The target is single-stranded DNA-binding protein from Campylobacter, which coats exposed DNA strands during replication and repair. The binding site lies across its beta strands, where hydrophobic side chains sit among charged ones. The starting design is a 74-residue minibinder that meets this surface with two helices.

Target sequence: MFNKVILVGNLTRDIELRSAGGFMIGSTGIAVTRKYKNGNGENVEDTLFIDITFFGKLSEVANQYLKKGSKLLIEGRLKLDTWQDQQGNTRSKHSVIVENMEMLDNKNTIINNSGNIASGNQVINTKPNYNQTQNNEKYEYVNNDTIPF

Starting binder sequence: GALTEELLENYEEALRVLTTFAREYEEYRRNGDPDGAREVWRWFSLMRTYADYVLDELEEALREEEARERRRRQ

Folding the sequences together gives this model.
Amino acid sequence: MFNKVILVGNLTRDIELRSAGGFMIGSTGIAVTRKYKNGNGENVEDTLFIDITFFGKLSEVANQYLKKGSKLLIEGRLKLDTWQDQQGNTRSKHSVIVENMEMLDNKNTIINNSGNIASGNQVINTKPNYNQTQNNEKYEYVNNDTIPF
Amino acid sequence: GALTEELLENYEEALRVLTTFAREYEEYRRNGDPDGAREVWRWFSLMRTYADYVLDELEEALREEEARERRRRQ
Repeated sequence: MFNKVILVGNLTRDIELRSAGGFMIGSTGIAVTRKYKNGNGENVEDTLFIDITFFGKLSEVANQYLKKGSKLLIEGRLKLDTWQDQQGNTRSKHSVIVENMEMLDNKNTIINNSGNIASGNQVINTKPNYNQTQNNEKYEYVNNDTIPF
Repeated sequence: GALTEELLENYEEALRVLTTFAREYEEYRRNGDPDGAREVWRWFSLMRTYADYVLDELEEALREEEARERRRRQ
């Protein structure tokens, strides 16, 4: 079974942070624009909007370096949340749990460490341990990431 | 293995955070502050999604350990 989402787009708003017991949660959205030619050969733009959430250390890093309009690549999982509204109707919303991101904004967005901002492709900080799902025999691999997700 | 232990620790942390948000939610309800309750519920829901994600990964890791153990015995 497999659930992976890869999106490139721009943040729709500044990241909203919430801390509980030292654990950080960052909430925002991403706008993904698709350009194509329709049946008449005309250039058309179509934009997807979806909420994305950062957890743990990734939240802190994202908030430090990103703002509304920042361009990024995210990798994550698609999640469906379901709830009942005040009238008893079932509501649902898809969102993305962000596992990794790369900053693609060429403006003065600086992540200056041994990690380098490499040509707009930068994996911020940590990799979740199970990002390295290769062979089931190697789940004992100790990842140097600080926060698994 | 080491991955499984780390996932267990992350799940336990997620549950503690969920408990914190749940208590804040009840406090807002008790104080008659529906706007505060709704806002905490939003954060609780986001954290619940993370906890479910970690639990799913933990279940997969446990299945993989079991499958590897069986192959080593056969």

All structures and binding effects described here are inferred by computation, and none has been measured. Each round makes replacements in the template, the best design so far, and is judged against it.

## Round 1

What happens with E13->H, F21->W and D56->R? Binder E13 rests on target F23, binder F21 lies against target R18, A20 and I25, and D56 has no stable partner.

A large loss is predicted, and no reliable binding pose emerges. Tryptophan may be too bulky for the space F21 fills, but any of the three replacements could be responsible.

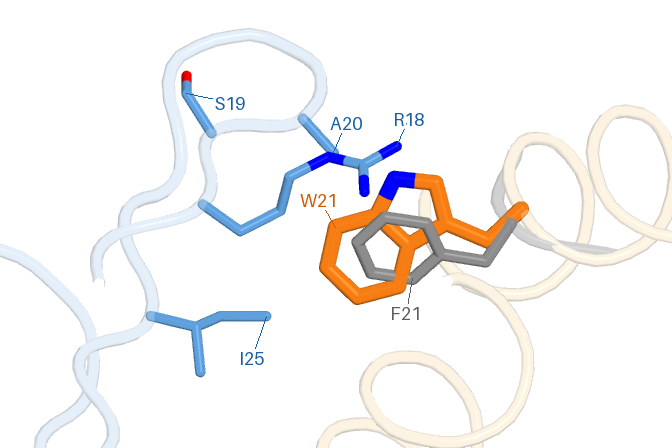
F21->W near target R18, A20 and I25, with the variant laid onto the earlier pose; old side chains are gray, new ones orange and target residues blue. Here and below, any dashes link polar atoms that lie close in one sampled model; the text goes by what most predictions agree on, which may be fewer bonds.

## Round 2

How does the binder respond to N10->D, L46->I and E60->R? Only L46, on helix 2, has a steady contact, with target T53.

Predicted binding is essentially unchanged, so the template stays. The binder shifts, I46 meets target F55, and R60 sits near the like charge of target R77. One hydrophobic contact seems to substitute for another.

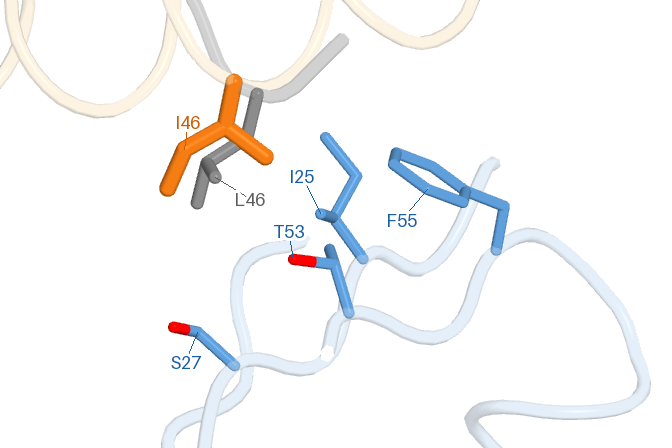
L46->I among target I25, S27, T53 and F55.

## Round 3

What follows from V17->T, E24->D and Y53->F? Binder V17 touches target F23, and E24 forms a salt bridge with target R18. Y53 lies on target R77, I97 and E99, hydrogen bonding to the last.

The set is expected to hurt badly, leaving no dependable pose. It makes a hydrophobic contact more polar, shortens an acid and removes a hydrogen-bonding hydroxyl, and these effects cannot be separated.

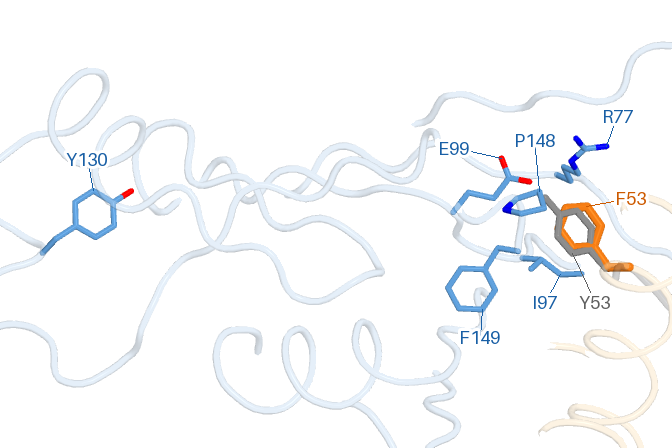
Y53->F beside target R77, I97 and E99.

## Round 4

What about E39->D, Y53->H and R68->G? Binder E39 is close to another acid, target E16, Y53 holds its patch around target E99, and R68 has no regular contact.

The prediction hardly moves, and the template is kept. In a shifted pose, D39 remains near E16 but adds a salt bridge to target R18. H53 hydrogen bonds to R77 and E99, suggesting that a polar ring can stand in for tyrosine.

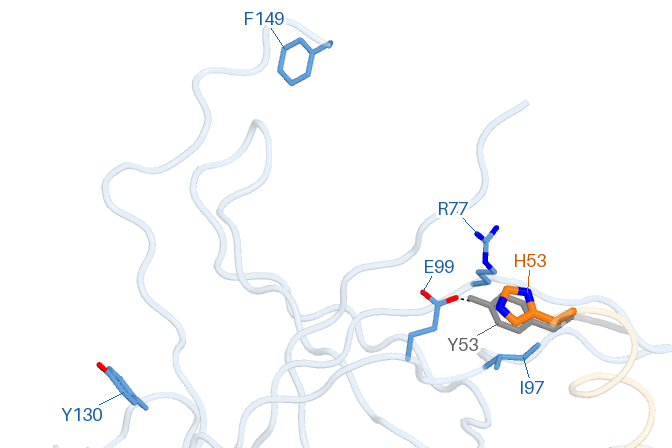
Y53->H with target R77, I97 and E99.

## Round 5

What does L46->I do when paired with E60->W? Binder L46 sits on target T53, while E60 has no lasting partner.

Neither a gain nor a loss is predicted. The pose shifts, I46 again finds target F55, and W60 touches target M1. These contacts apparently offer no net advantage, and neither replacement is kept.

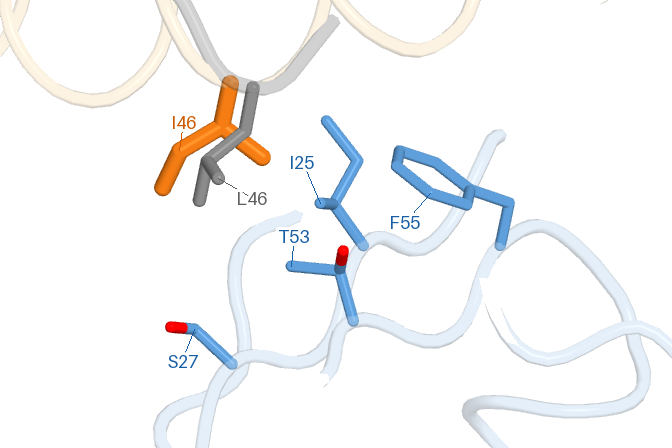
L46->I near target T53 and F55.

## Round 6

What is the effect of T49->M alone? Binder T49 lies against target K79 and I97 and hydrogen bonds to target D81.

This is expected to help, and M49 enters the template. The hydrogen bond goes, but the K79 and I97 contacts remain, and binder D56 gains a salt bridge to K79. A longer, flexible, nonpolar side chain probably fits better against isoleucine and the carbon stem of lysine.

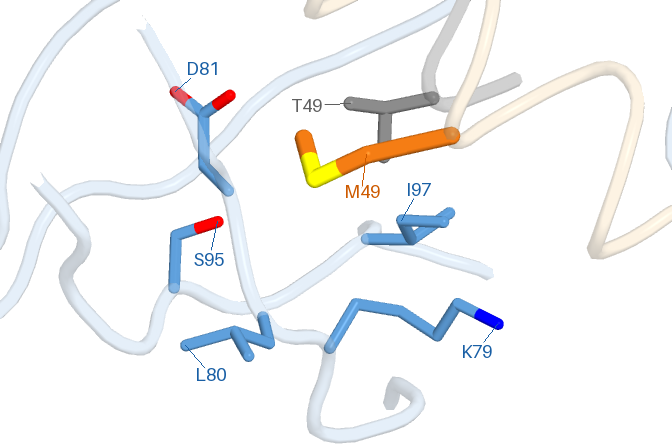
T49->M among target K79, D81 and I97.

## Round 7

How do N10->W and D56->Y fare? Binder N10 has no steady contact, while D56 now forms salt bridges with target R77 and K79.

The result is a predicted loss. W10 finds no stable partner, and Y56 only grazes R77. Removing an acid from between two positive residues is the likeliest cause.

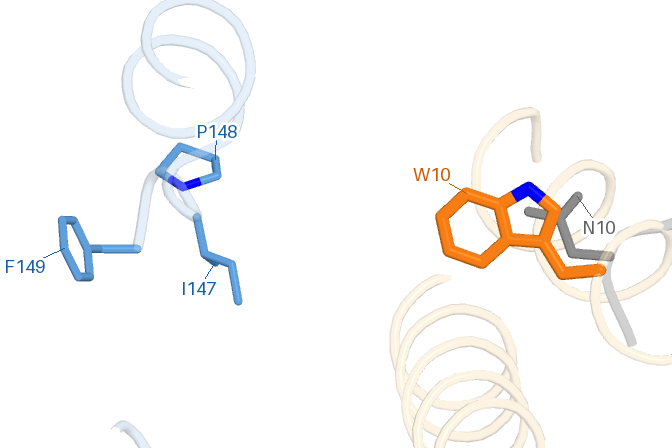
N10->W with target I147, P148 and F149.

## Round 8

What comes of S45->Y, M49->Y and Y50->Q? Binder S45 brushes target D81, M49 covers target K79 and I97, and Y50 rests on target F23 and F55.

Together they are expected to hurt greatly. Y45 hydrogen bonds to D81 and Y49 retains both neighbors, while Q50 leaves F23 and contacts target F55, R77 and F149. As the binder moves, Y53 loses its packing on I97 and E99, and the D56 bridge to K79 breaks. Added bulk and a missing ring at 50 may both disturb the seating of helix 2.

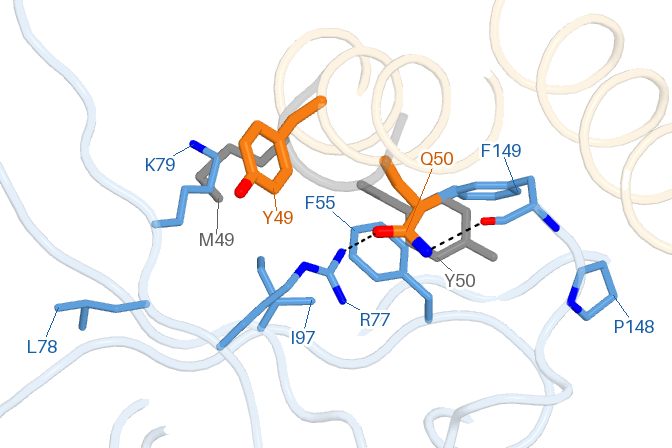
Y50->Q and M49->Y near target F55, R77, K79 and I97.

## Round 9

What does V17->I do by itself? Binder V17, on helix 1, leans against target F23.

One extra carbon brings a large predicted loss. I17 still touches F23, but binder E13 no longer does, and binder L46 picks up target I25. The fit around F23 may be very tight, though these small contact changes do not fully explain the drop.

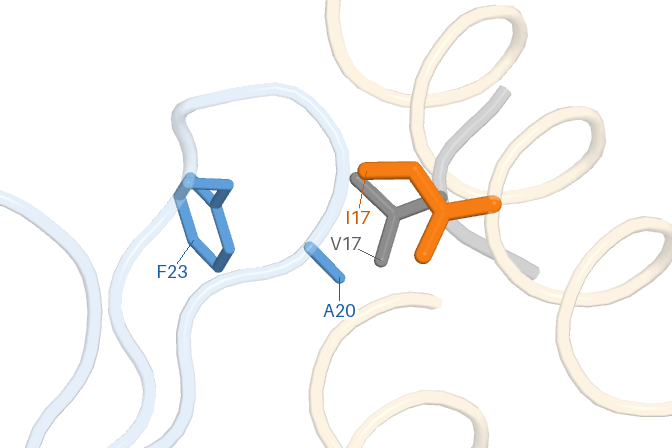
V17->I beside target A20 and F23.

## Round 10

What happens with L7->P and E24->Q? Binder L7 has no regular target contact, and E24 pairs with target R18.

Predicted binding falls sharply. Q24 keeps a hydrogen bond to R18 but lacks the charge for a salt bridge. P7 also has no target partner, yet proline can disrupt a helix, so either replacement could matter.

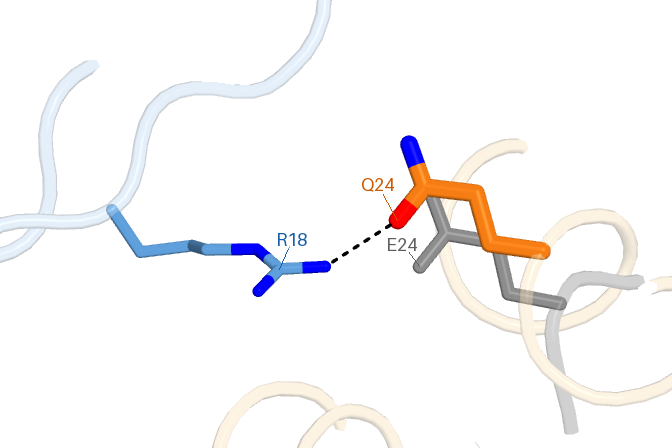
E24->Q facing target R18.

## Round 11

How do E24->K and E57->H affect the interface? These binder acids form salt bridges with target R18 and R77, respectively.

A heavy loss is predicted, with no trustworthy pose. Both acids are gone, and lysine would bring a positive charge toward R18, a plausible source of repulsion.

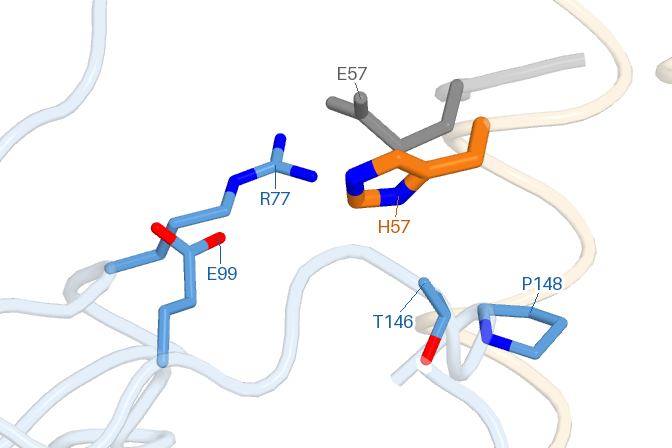
E57->H near target R77 and E99.

## Round 12

What follows from F21->L and M49->F? Binder F21 spans target R18, A20 and I25, while M49 touches target K79 and I97.

The pair is expected to hurt severely. L21 reaches only A20. F49 adds target D81 to its contacts, but binder D56 loses its bridge to K79, as it did alongside Y49. Reduced coverage at 21 and a rigid ring at 49 are both possible causes.

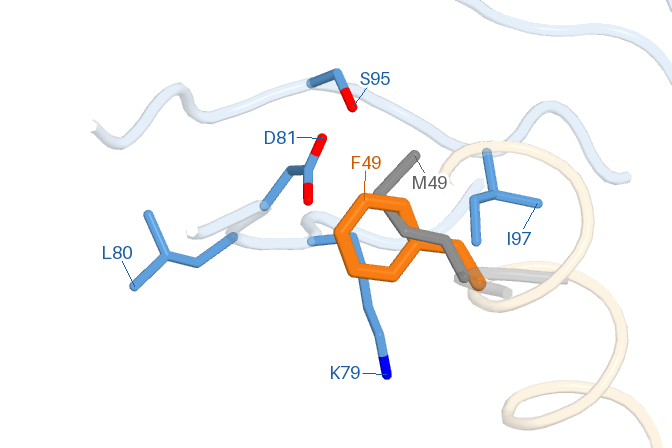
M49->F among target K79, D81 and I97.

## Round 13

What about E39->D with Y50->F? Binder E39 is near the like charge of target E16, and Y50 lies on target F23 and F55.

The prediction is about level, so the template stands. D39 again bridges to target R18 without escaping E16. F50 keeps both aromatic partners, suggesting that the ring matters more than the hydroxyl.

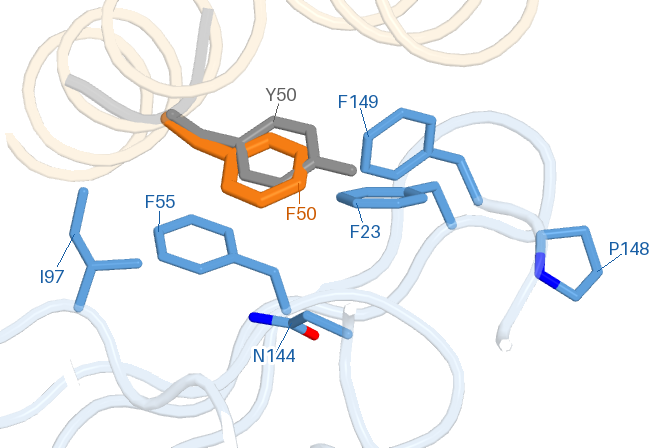
Y50->F against target F23 and F55.

## Round 14

What results from E57->R and E65->D? Binder E57 pairs with target R77, and E65 has no stable contact.

Little change is predicted, and neither replacement is adopted. R57 now sits near a like charge, while D65 remains unpartnered. The original salt bridge appears dispensable.

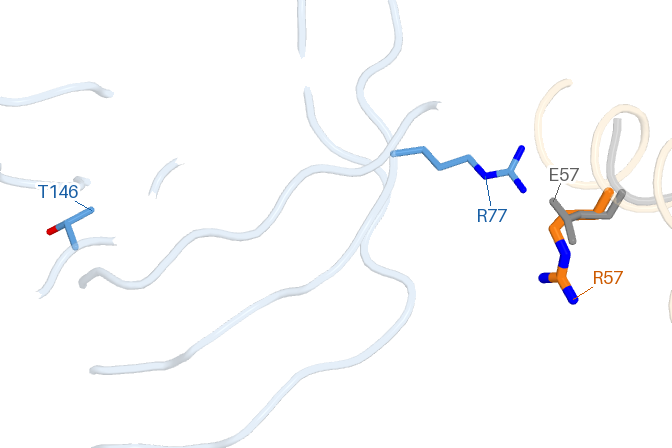
E57->R beside target R77.

## Round 15

How does E57->R fare with M49->L? Binder E57 still bridges to target R77, and M49 rests on target K79 and I97.

This time there is a predicted gain, and both replacements join the template. L49 lies against K79 and D81, and R57 packs against R77 despite their shared charge. Binder M47 gains target F55, and binder E60 bridges to R77. Since E57->R made little difference in round 14, leucine is the likelier contributor, although the two may cooperate.

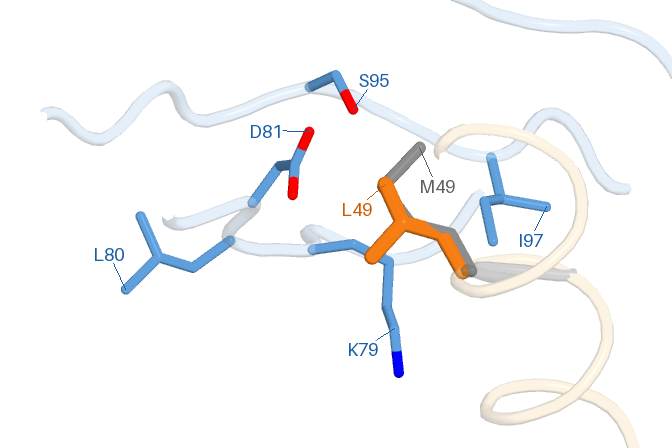
M49->L near target K79, D81 and I97.

## Round 16

What do E6->Q, S45->R and L62->I bring? Binder S45 just brushes target D81, and the other two have no steady contact in the template.

The set is expected to help and becomes the template. In a shifted pose, R45 forms a salt bridge with D81 and lies against target W83, while binder R38 reaches target Q86. Arginine suits an acid beside an aromatic ring. Q6 and I62 remain unpartnered, making R45 the probable source, though it is never tried alone.

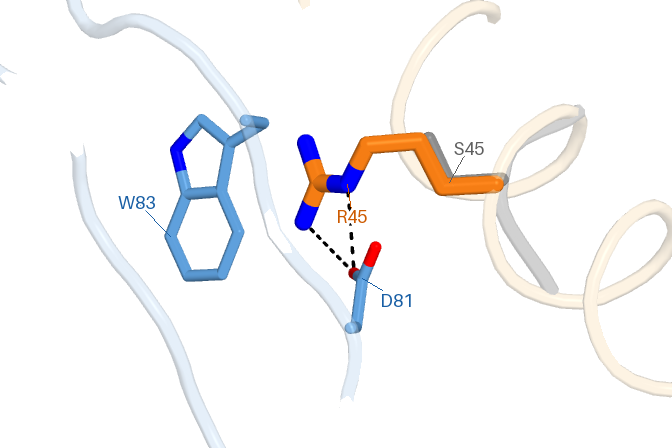
S45->R with target D81 and W83.

## Round 17

What happens with E24->Q, R45->M and Y53->W? Binder E24 and R45 bridge to target R18 and D81, and R45 also touches target W83. Y53 contacts target R77, I97 and E99.

The predicted loss is large. Q24 loses R18, M45 keeps its neighbors without the salt bridge, and W53 lies on F55 and I97 with no bond to E99. The binder moves, gaining some contacts but pulling V17 off target F23 and F21 off target I25. Losing three polar links together probably outweighs the new packing.

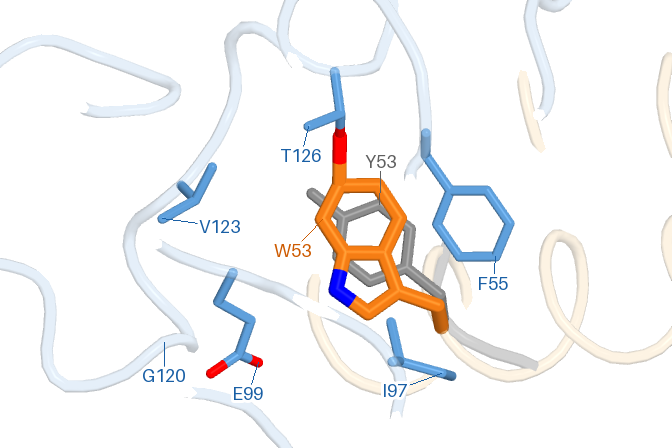
Y53->W near target F55, I97 and E99, with the old binder laid onto the new pose.

## Round 18

How do L46->M, Y50->W and Y53->S turn out? Binder L46 grazes target S27, T53 and F55, Y50 rests on target F23 and F55, and Y53 occupies the patch around target E99.

They are expected to hurt. The pose shifts, M46 meets S27, and W50 trades F23 for target I97 and F149. S53 only skims its neighbors, and is probably too short to replace the ring and its hydrogen bond.

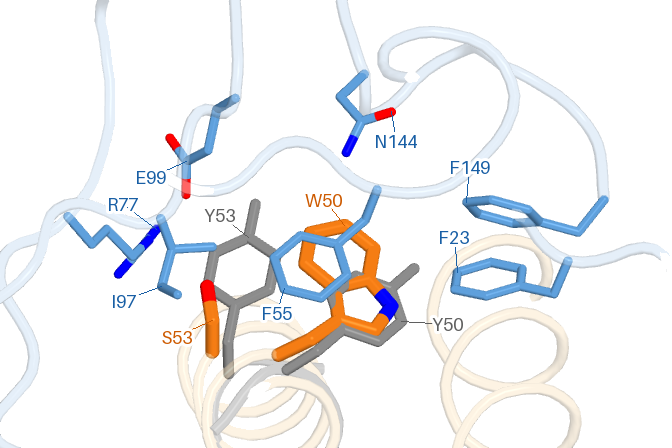
Y50->W and Y53->S among target F23, F55, R77, I97 and E99.

## What the predictions favor

The best design comes from round 16 and carries E6->Q, S45->R, T49->L, E57->R and L62->I. It shows a large predicted gain over the start, with a confidently modelled interface.

Final binder sequence: GALTEQLLENYEEALRVLTTFAREYEEYRRNGDPDGAREVWRWFRLMRLYADYVLDRLEEAIREEEARERRRRQ

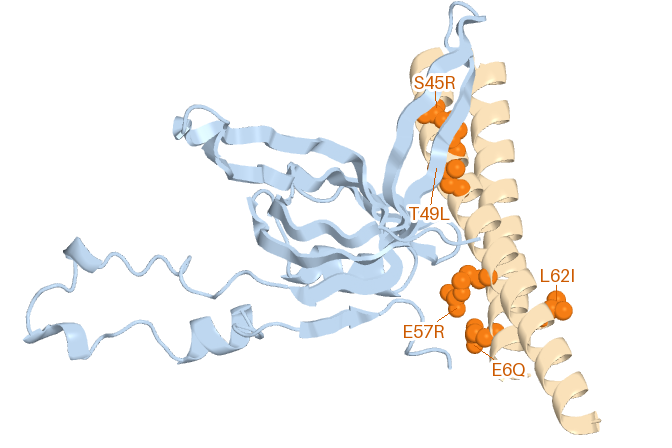
The final complex, with the target pale blue, the binder pale orange and side chains that differ from the start as orange spheres.

The predictions favor close hydrophobic packing around target F23, I25 and F55. Binder V17, F21, M47 and an aromatic ring at 50, either Y or F, provide it. Binder W43 spreads across the neighboring strands, though it is never varied. Position 49 does best with leucine or methionine against target K79, and position 53 with a ring that can hydrogen bond to target E99.

Around this core, the favored design matches charges: binder E24 with target R18, R42 with E16, R45 and R48 with D81, D52 and D56 with K79, and E60 with R77. Positions 39, 46 and 57 appear more forgiving.

The predictions argue against enlarging V17, even by one carbon. They also discourage replacing F21, E24 or D56, putting a ring at 49, or a proline in helix 1, although those warnings all come from rounds with several replacements.